Biochemist: This site on retinol binding protein 2 mixes aliphatic and aromatic side chains with charges of both signs. How can a nanobody cover the greasy parts without stranding the charged ones?

The target reads: KEQNIFKHWHCCFIVFPPDIDFATRKIAAHLTQTKVIVQNGDKFETKTLSTFRNYEVNFTVGEEFEEFTKGLDNRTIQTLVTWDGDKLVAVQKGEKANRGWKQWIEGDLLHLDIYVEDKVCKQVFKKKP

The starting nanobody reads: EVQLVESGGGLVQPGGSLRLSCAASGYTFSADIVGWYRQAPGKGREFVAAISFQGLTVYADSVKGRFTISRDNSKNTVYLQMNSLRAEDTAVYYCAAKIILPILRKYWGQGTQVTVSS

Structural biologist: That depends on fit, position by position. Every structure and outcome here is computed, with no experimental confirmation. Numbering is sequential along each chain, with no antibody scheme.

Biochemist: Take the nanobody with leucine in place of Ser30, methionine in place of Ser52 and valine in place of Ile103.

Structural biologist: That mutant underperforms in silico. Originally, Ser30 in CDR1 makes a backbone hydrogen bond to the target's Arg53, Ser52 in CDR2 meets its Ile27, and Ile103 in CDR3 lies against its Ile114, Tyr115, Val116 and Lys119. The mutant cannot be placed reliably, so the cause is unclear.

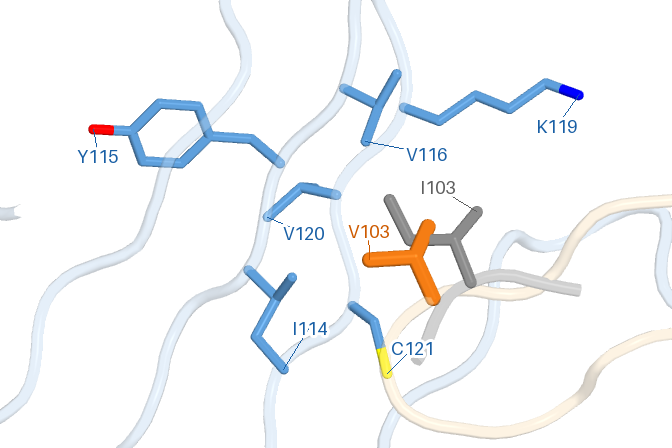
Valine in place of Ile103 near target Ile114, Tyr115 and Val116, with the old side chain gray, the new orange and target residues blue. Only one of the repeated predictions is pictured each time, with dashes for its possible hydrogen bonds; the text counts only contacts that most of the models share.

Biochemist: And lysine in place of Ser30, histidine in place of Ser52 and lysine in place of Tyr59?

Structural biologist: Predicted affinity is lower, and the binding geometry is uncertain. Tyr59 in CDR2 has no consistent contact to lose. Both small serines again become bulkier, so crowding is one possibility.

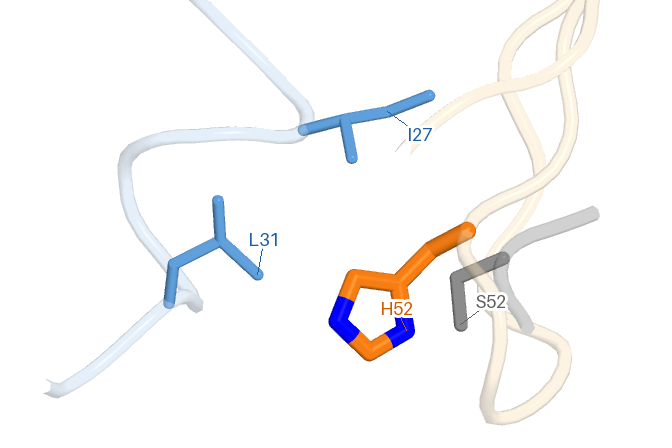
Histidine in place of Ser52, near target Ile27 and Leu31.

Biochemist: What about asparagine in place of Ile33, with arginine in place of Lys98?

Structural biologist: The calculation disfavors the pair and gives no dependable arrangement. Ile33 in CDR1 normally covers the target's helical Thr24 and Ile27, while Lys98 in CDR3 pairs with its Asp21 and hydrogen-bonds to Thr24. Arginine keeps the charge, whereas asparagine gives up hydrophobic surface, a plausible but unisolated cost.

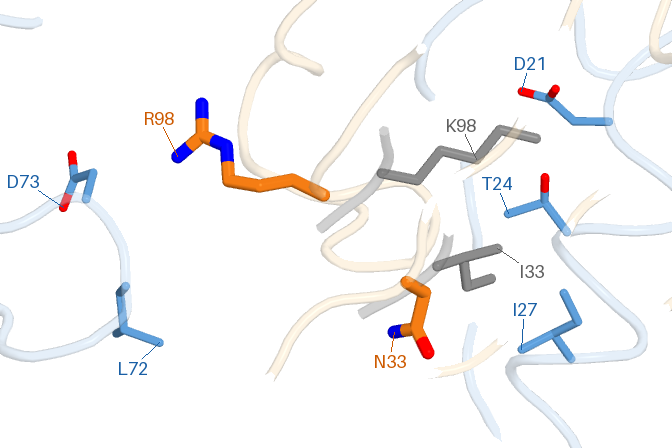
Asparagine in place of Ile33 and arginine in place of Lys98, near target Asp21, Thr24 and Ile27.

Biochemist: Glutamate in place of Leu56?

Structural biologist: The predicted effect is neutral, so the baseline stays. This CDR2 residue trades packing against the target's Ile27 and His30 for a hydrogen bond to His30, apparently an even exchange.

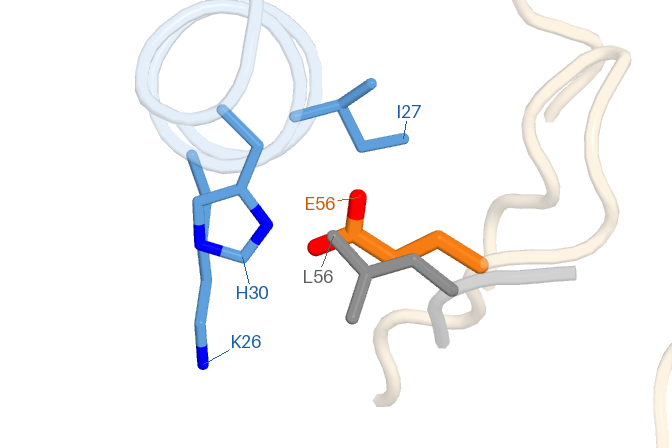
Glutamate in place of Leu56, beside target Lys26, Ile27 and His30.

Biochemist: Phenylalanine in place of Leu101?

Structural biologist: On this baseline, the modelled interface deteriorates. The CDR3 leucine rests against the target's Leu31 and Gln33. With phenylalanine there is no trustworthy complex, so contacts cannot explain the loss.

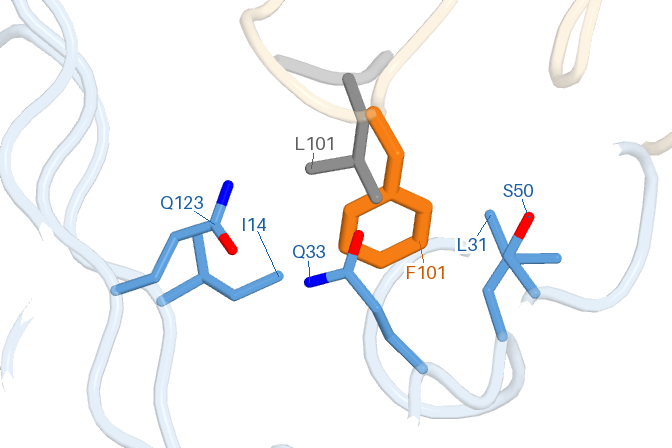
Phenylalanine in place of Leu101, near target Ile14, Leu31 and Gln33.

Biochemist: Suppose we have asparagine in place of both Asp32 and Gln54.

Structural biologist: The predicted effect is negative, with the docking unresolved. Asp32 in CDR1 touches the target's Phe52 and forms a salt bridge with its Arg53; Gln54 in CDR2 hydrogen-bonds to its Thr51 backbone. Losing the charge or shortening the reach could each matter.

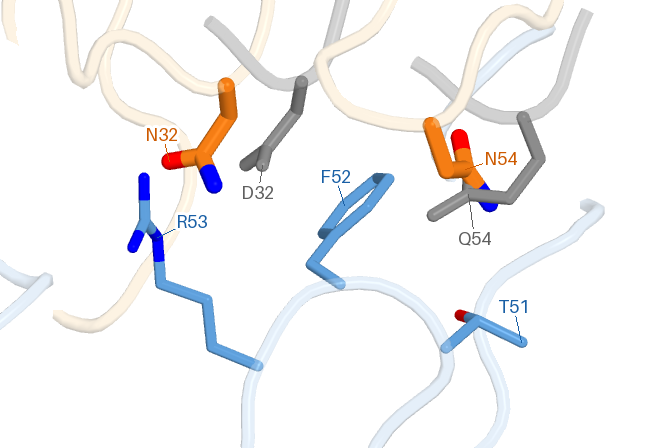
Asparagine in place of Asp32 and Gln54, near target Thr51, Phe52 and Arg53.

Biochemist: How about arginine in place of Lys98, with phenylalanine in place of Ile99?

Structural biologist: This mutant outperforms in silico and becomes the baseline. Arginine keeps lysine's bonds to the target's Asp21 and Thr24. In CDR3, isoleucine only grazes the target's Leu72, whereas the broader ring lies against Leu72 and Asp73, which may help. The whole nanobody also shifts: Pro102 and Ile103 leave the target's Ile114, and Pro102 reaches its Tyr55.

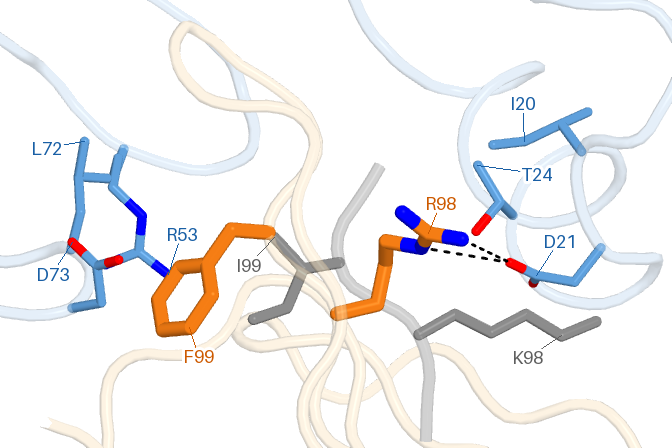
Arginine in place of Lys98 and phenylalanine in place of Ile99, with target Asp21, Thr24, Leu72 and Asp73.

Biochemist: Isoleucine in place of Ser30, plus glutamine in place of Ala31?

Structural biologist: Predicted affinity drops. Isoleucine keeps the backbone bond to the target's Arg53 but, lacking a hydroxyl, loses serine's bond to the Leu72 backbone. Its neighbor at 31 only brushes Arg53 either way. The nanobody moves too, taking Pro102 off the target's Tyr55, so the lost bond may be only part of the cause.

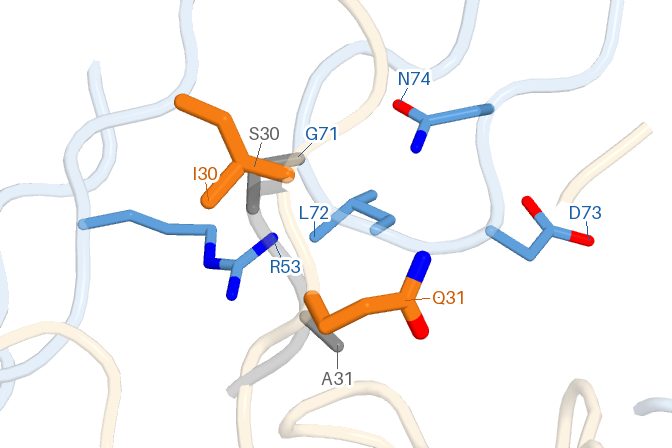
Isoleucine in place of Ser30 and glutamine in place of Ala31, near target Arg53 and Leu72.

Biochemist: Arginine in place of Ala50?

Structural biologist: The modelled interface deteriorates sharply, leaving no credible placement. This CDR2 alanine sits just at the target's Ala23 and Ile27, where a long, charged side chain probably finds neither room nor suitable surroundings.

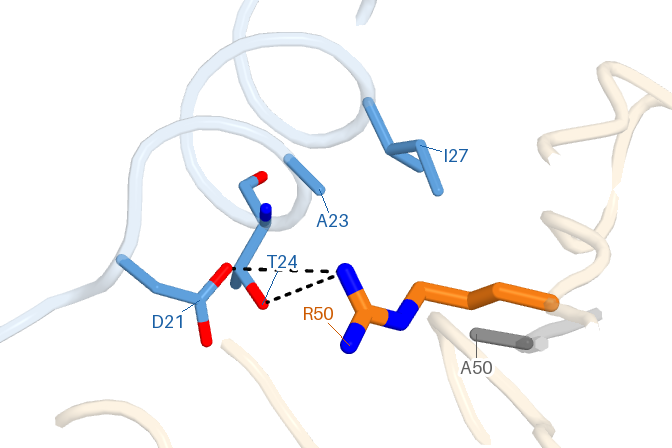
Arginine in place of Ala50, near target Ala23, Thr24 and Ile27.

Biochemist: Consider tyrosine in place of Leu56, asparagine in place of Phe99 and isoleucine in place of Leu101.

Structural biologist: Predicted affinity is about level, and the baseline stands. Tyrosine keeps leucine's contacts and adds a hydrogen bond to the target's His30. Asparagine swaps ring packing for a bond to the target's Leu72 backbone, and residue 101 moves from its Gln33 and Gln123 to Leu31. Gains and losses may cancel.

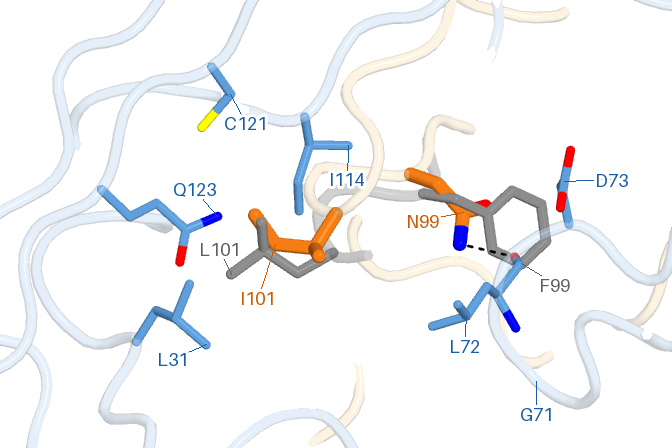
Asparagine in place of Phe99 and isoleucine in place of Leu101, near target Leu31, Leu72 and Asp73.

Biochemist: And aspartate in place of Gln54, tyrosine in place of Leu56 and phenylalanine in place of Leu101?

Structural biologist: The calculation favors this mutant, and all three substitutions carry forward. Aspartate loses the bond to the target's Thr51, while tyrosine still covers its Ile27 and His30. Phe101 retains Gln33 and Gln123 on the target, adds Cys11, Ile14 and Leu31, and bonds through its backbone to Arg53. That looks like a better-filled pocket, but the same substitution alone was disfavored earlier, so any benefit seems to depend on context.

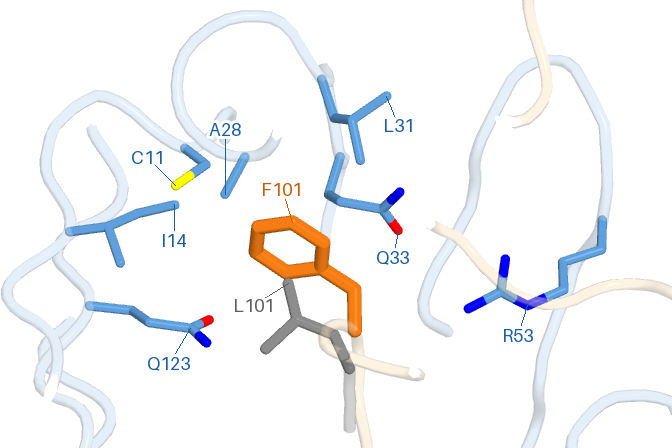
Phenylalanine in place of Leu101, among target Cys11, Ile14, Leu31, Gln33 and Gln123.

Biochemist: What of arginine in place of both Tyr27 and Ser52, with methionine in place of Phe53?

Structural biologist: It underperforms badly in silico, and its position on the target is undetermined. In the baseline, Tyr27 in CDR1 meets the target's Asn74, Phe53 in CDR2 meets its Phe52, and Ser52 skims its Ile27 and Leu31. Arginine could be awkward beside those hydrophobic residues, though the substitutions cannot be separated.

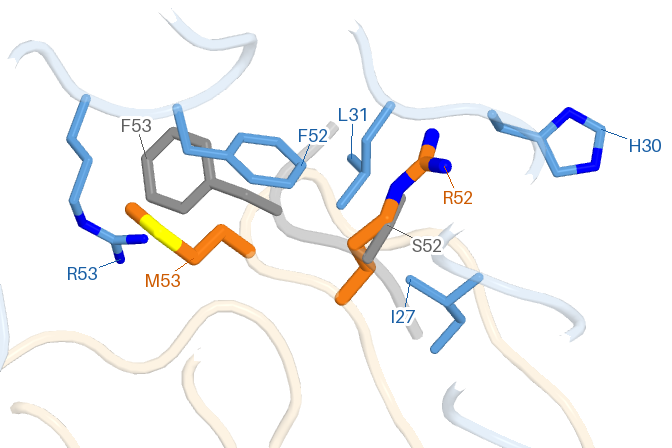
Arginine in place of Ser52 and methionine in place of Phe53, near target Ile27, Leu31 and Phe52.

Biochemist: Isoleucine in place of Ser30, now with tyrosine in place of Asp54?

Structural biologist: The predicted effect is negative. Tyrosine gains packing against the target's Leu31 and Phe52, but isoleucine forfeits serine's bonds to its Gly71 and Leu72 backbone, and Phe101 slips off its Cys11. The recurring loss suggests that serine's hydroxyl matters.

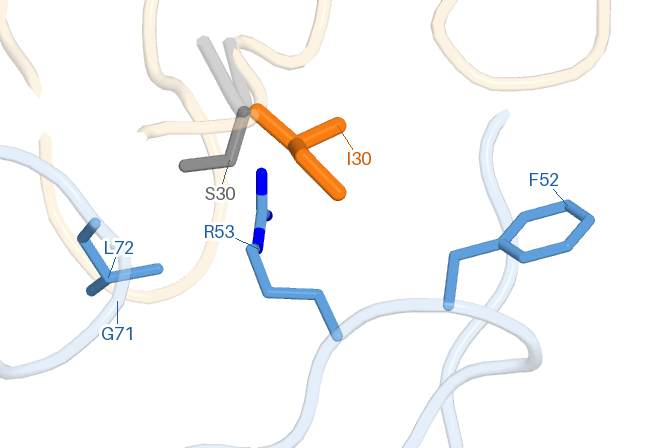
Isoleucine in place of Ser30, near target Arg53, Gly71 and Leu72.

Biochemist: Phenylalanine in place of Leu104?

Structural biologist: The modelled interface improves, making this the baseline. The CDR3 leucine touches the target's Val116 and makes a backbone bond to its Arg99. The ring loses that bond but spans Phe16, Pro17, Ile20, Ile114, Val116 and Cys121, a nonpolar patch it presumably fills better. Meanwhile, the nanobody's Arg98 releases the target's Asp21 and Thr24, and its Lys106 takes over the salt bridge.

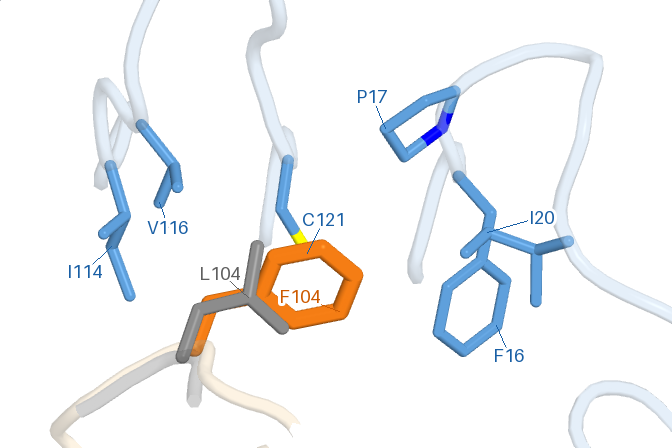
Phenylalanine in place of Leu104, among target Phe16, Pro17, Ile20, Ile114, Val116 and Cys121.

Biochemist: Asparagine in place of Tyr27?

Structural biologist: It performs about equally in silico and is not kept. Either side chain contacts the target's Asn74, so the ring seems dispensable.

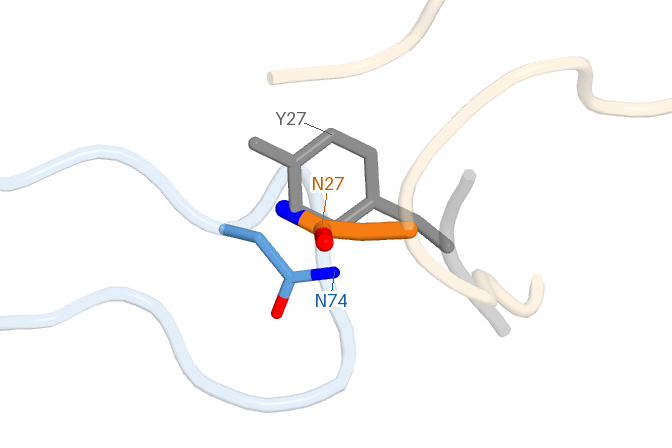
Asparagine in place of Tyr27, beside target Asn74.

Biochemist: Aspartate in place of Thr28?

Structural biologist: The calculation shows no preference, so threonine stays. A glancing CDR1 contact with the target's Asn74 becomes a backbone hydrogen bond, with no evident benefit.

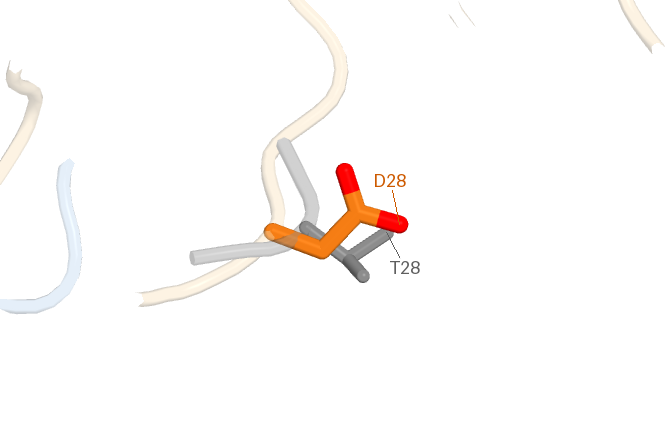
Aspartate in place of Thr28, with no target residue close enough to draw.

Biochemist: Tryptophan in place of Phe29?

Structural biologist: Predicted affinity hardly changes, and neither does the baseline. This CDR1 phenylalanine only skirts the target's Gly71 and Leu72, and tryptophan makes no lasting contact, so little seems at stake.

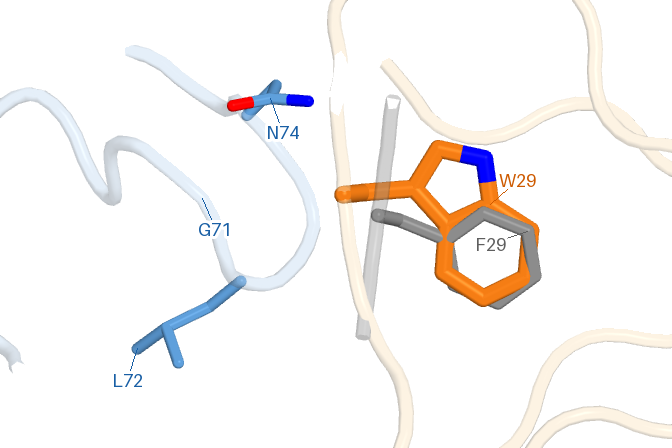
Tryptophan in place of Phe29, near target Gly71, Leu72 and Asn74.

Biochemist: Tyrosine in place of Pro102?

Structural biologist: It is strongly disfavored by the calculation. The CDR3 proline nestles against the target's Thr48, Tyr55 and Leu72; tyrosine keeps only Leu72, and the nanobody's Val2 and Phe99 both leave the target's Asp73. Proline's compact, rigid ring probably fits this spot and helps shape the loop.

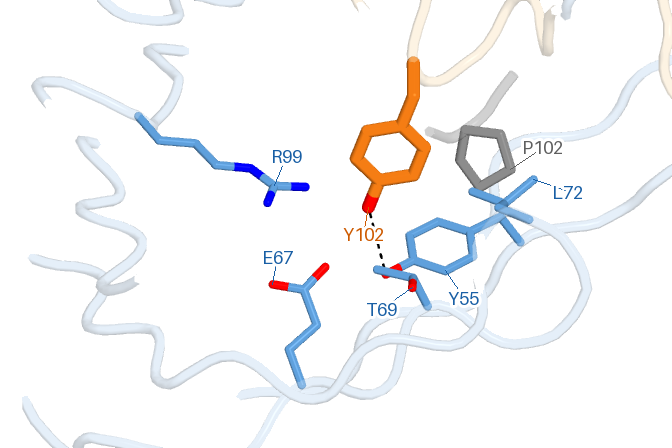
Tyrosine in place of Pro102 near target Tyr55 and Leu72, with the old binder laid onto the new pose.

Biochemist: Which design comes out best overall?

Structural biologist: The one carrying Asp54, Tyr56, Arg98, Phe99, Phe101 and Phe104. It far outperforms the start in silico, although the modelled interface is only moderately certain.

Its sequence is: EVQLVESGGGLVQPGGSLRLSCAASGYTFSADIVGWYRQAPGKGREFVAAISFDGYTVYADSVKGRFTISRDNSKNTVYLQMNSLRAEDTAVYYCAARFIFPIFRKYWGQGTQVTVSS

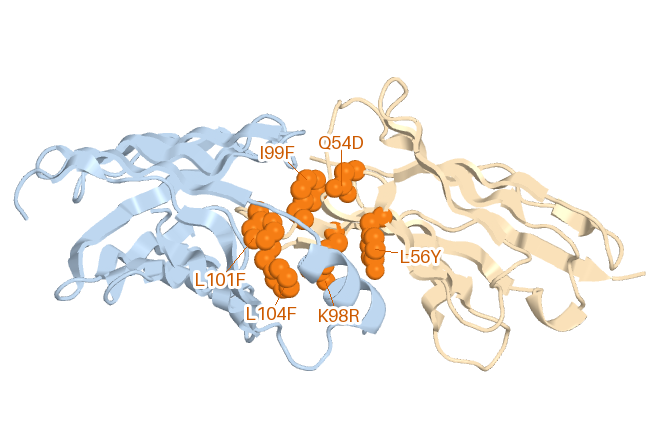
The whole final complex, with the target pale blue, the nanobody pale orange and side chains that differ from the start as orange spheres.

Biochemist: So what does this target want from a binder?

Structural biologist: The predictions favor a hydrophobic CDR3. The clearest evidence is for phenylalanine at 104, on the patch around the target's Phe16 and Val116, and proline at 102, against its Tyr55. Phenylalanines at 99 and 101 also fit, though they succeed only alongside other substitutions. The nanobody's Ile33, Tyr56 and Val58 cover the helix around the target's Ile27, while its Asp32, Arg105 and Lys106 pair with the target's Arg53, Asp73 and Asp21, respectively.

Binder positions 27, 28, 29 and 56 appear tolerant. The predictions favor keeping serine at 30 and 52, although neither is varied alone, and above all avoiding a large charged residue at 50 or a bulky aromatic at 102.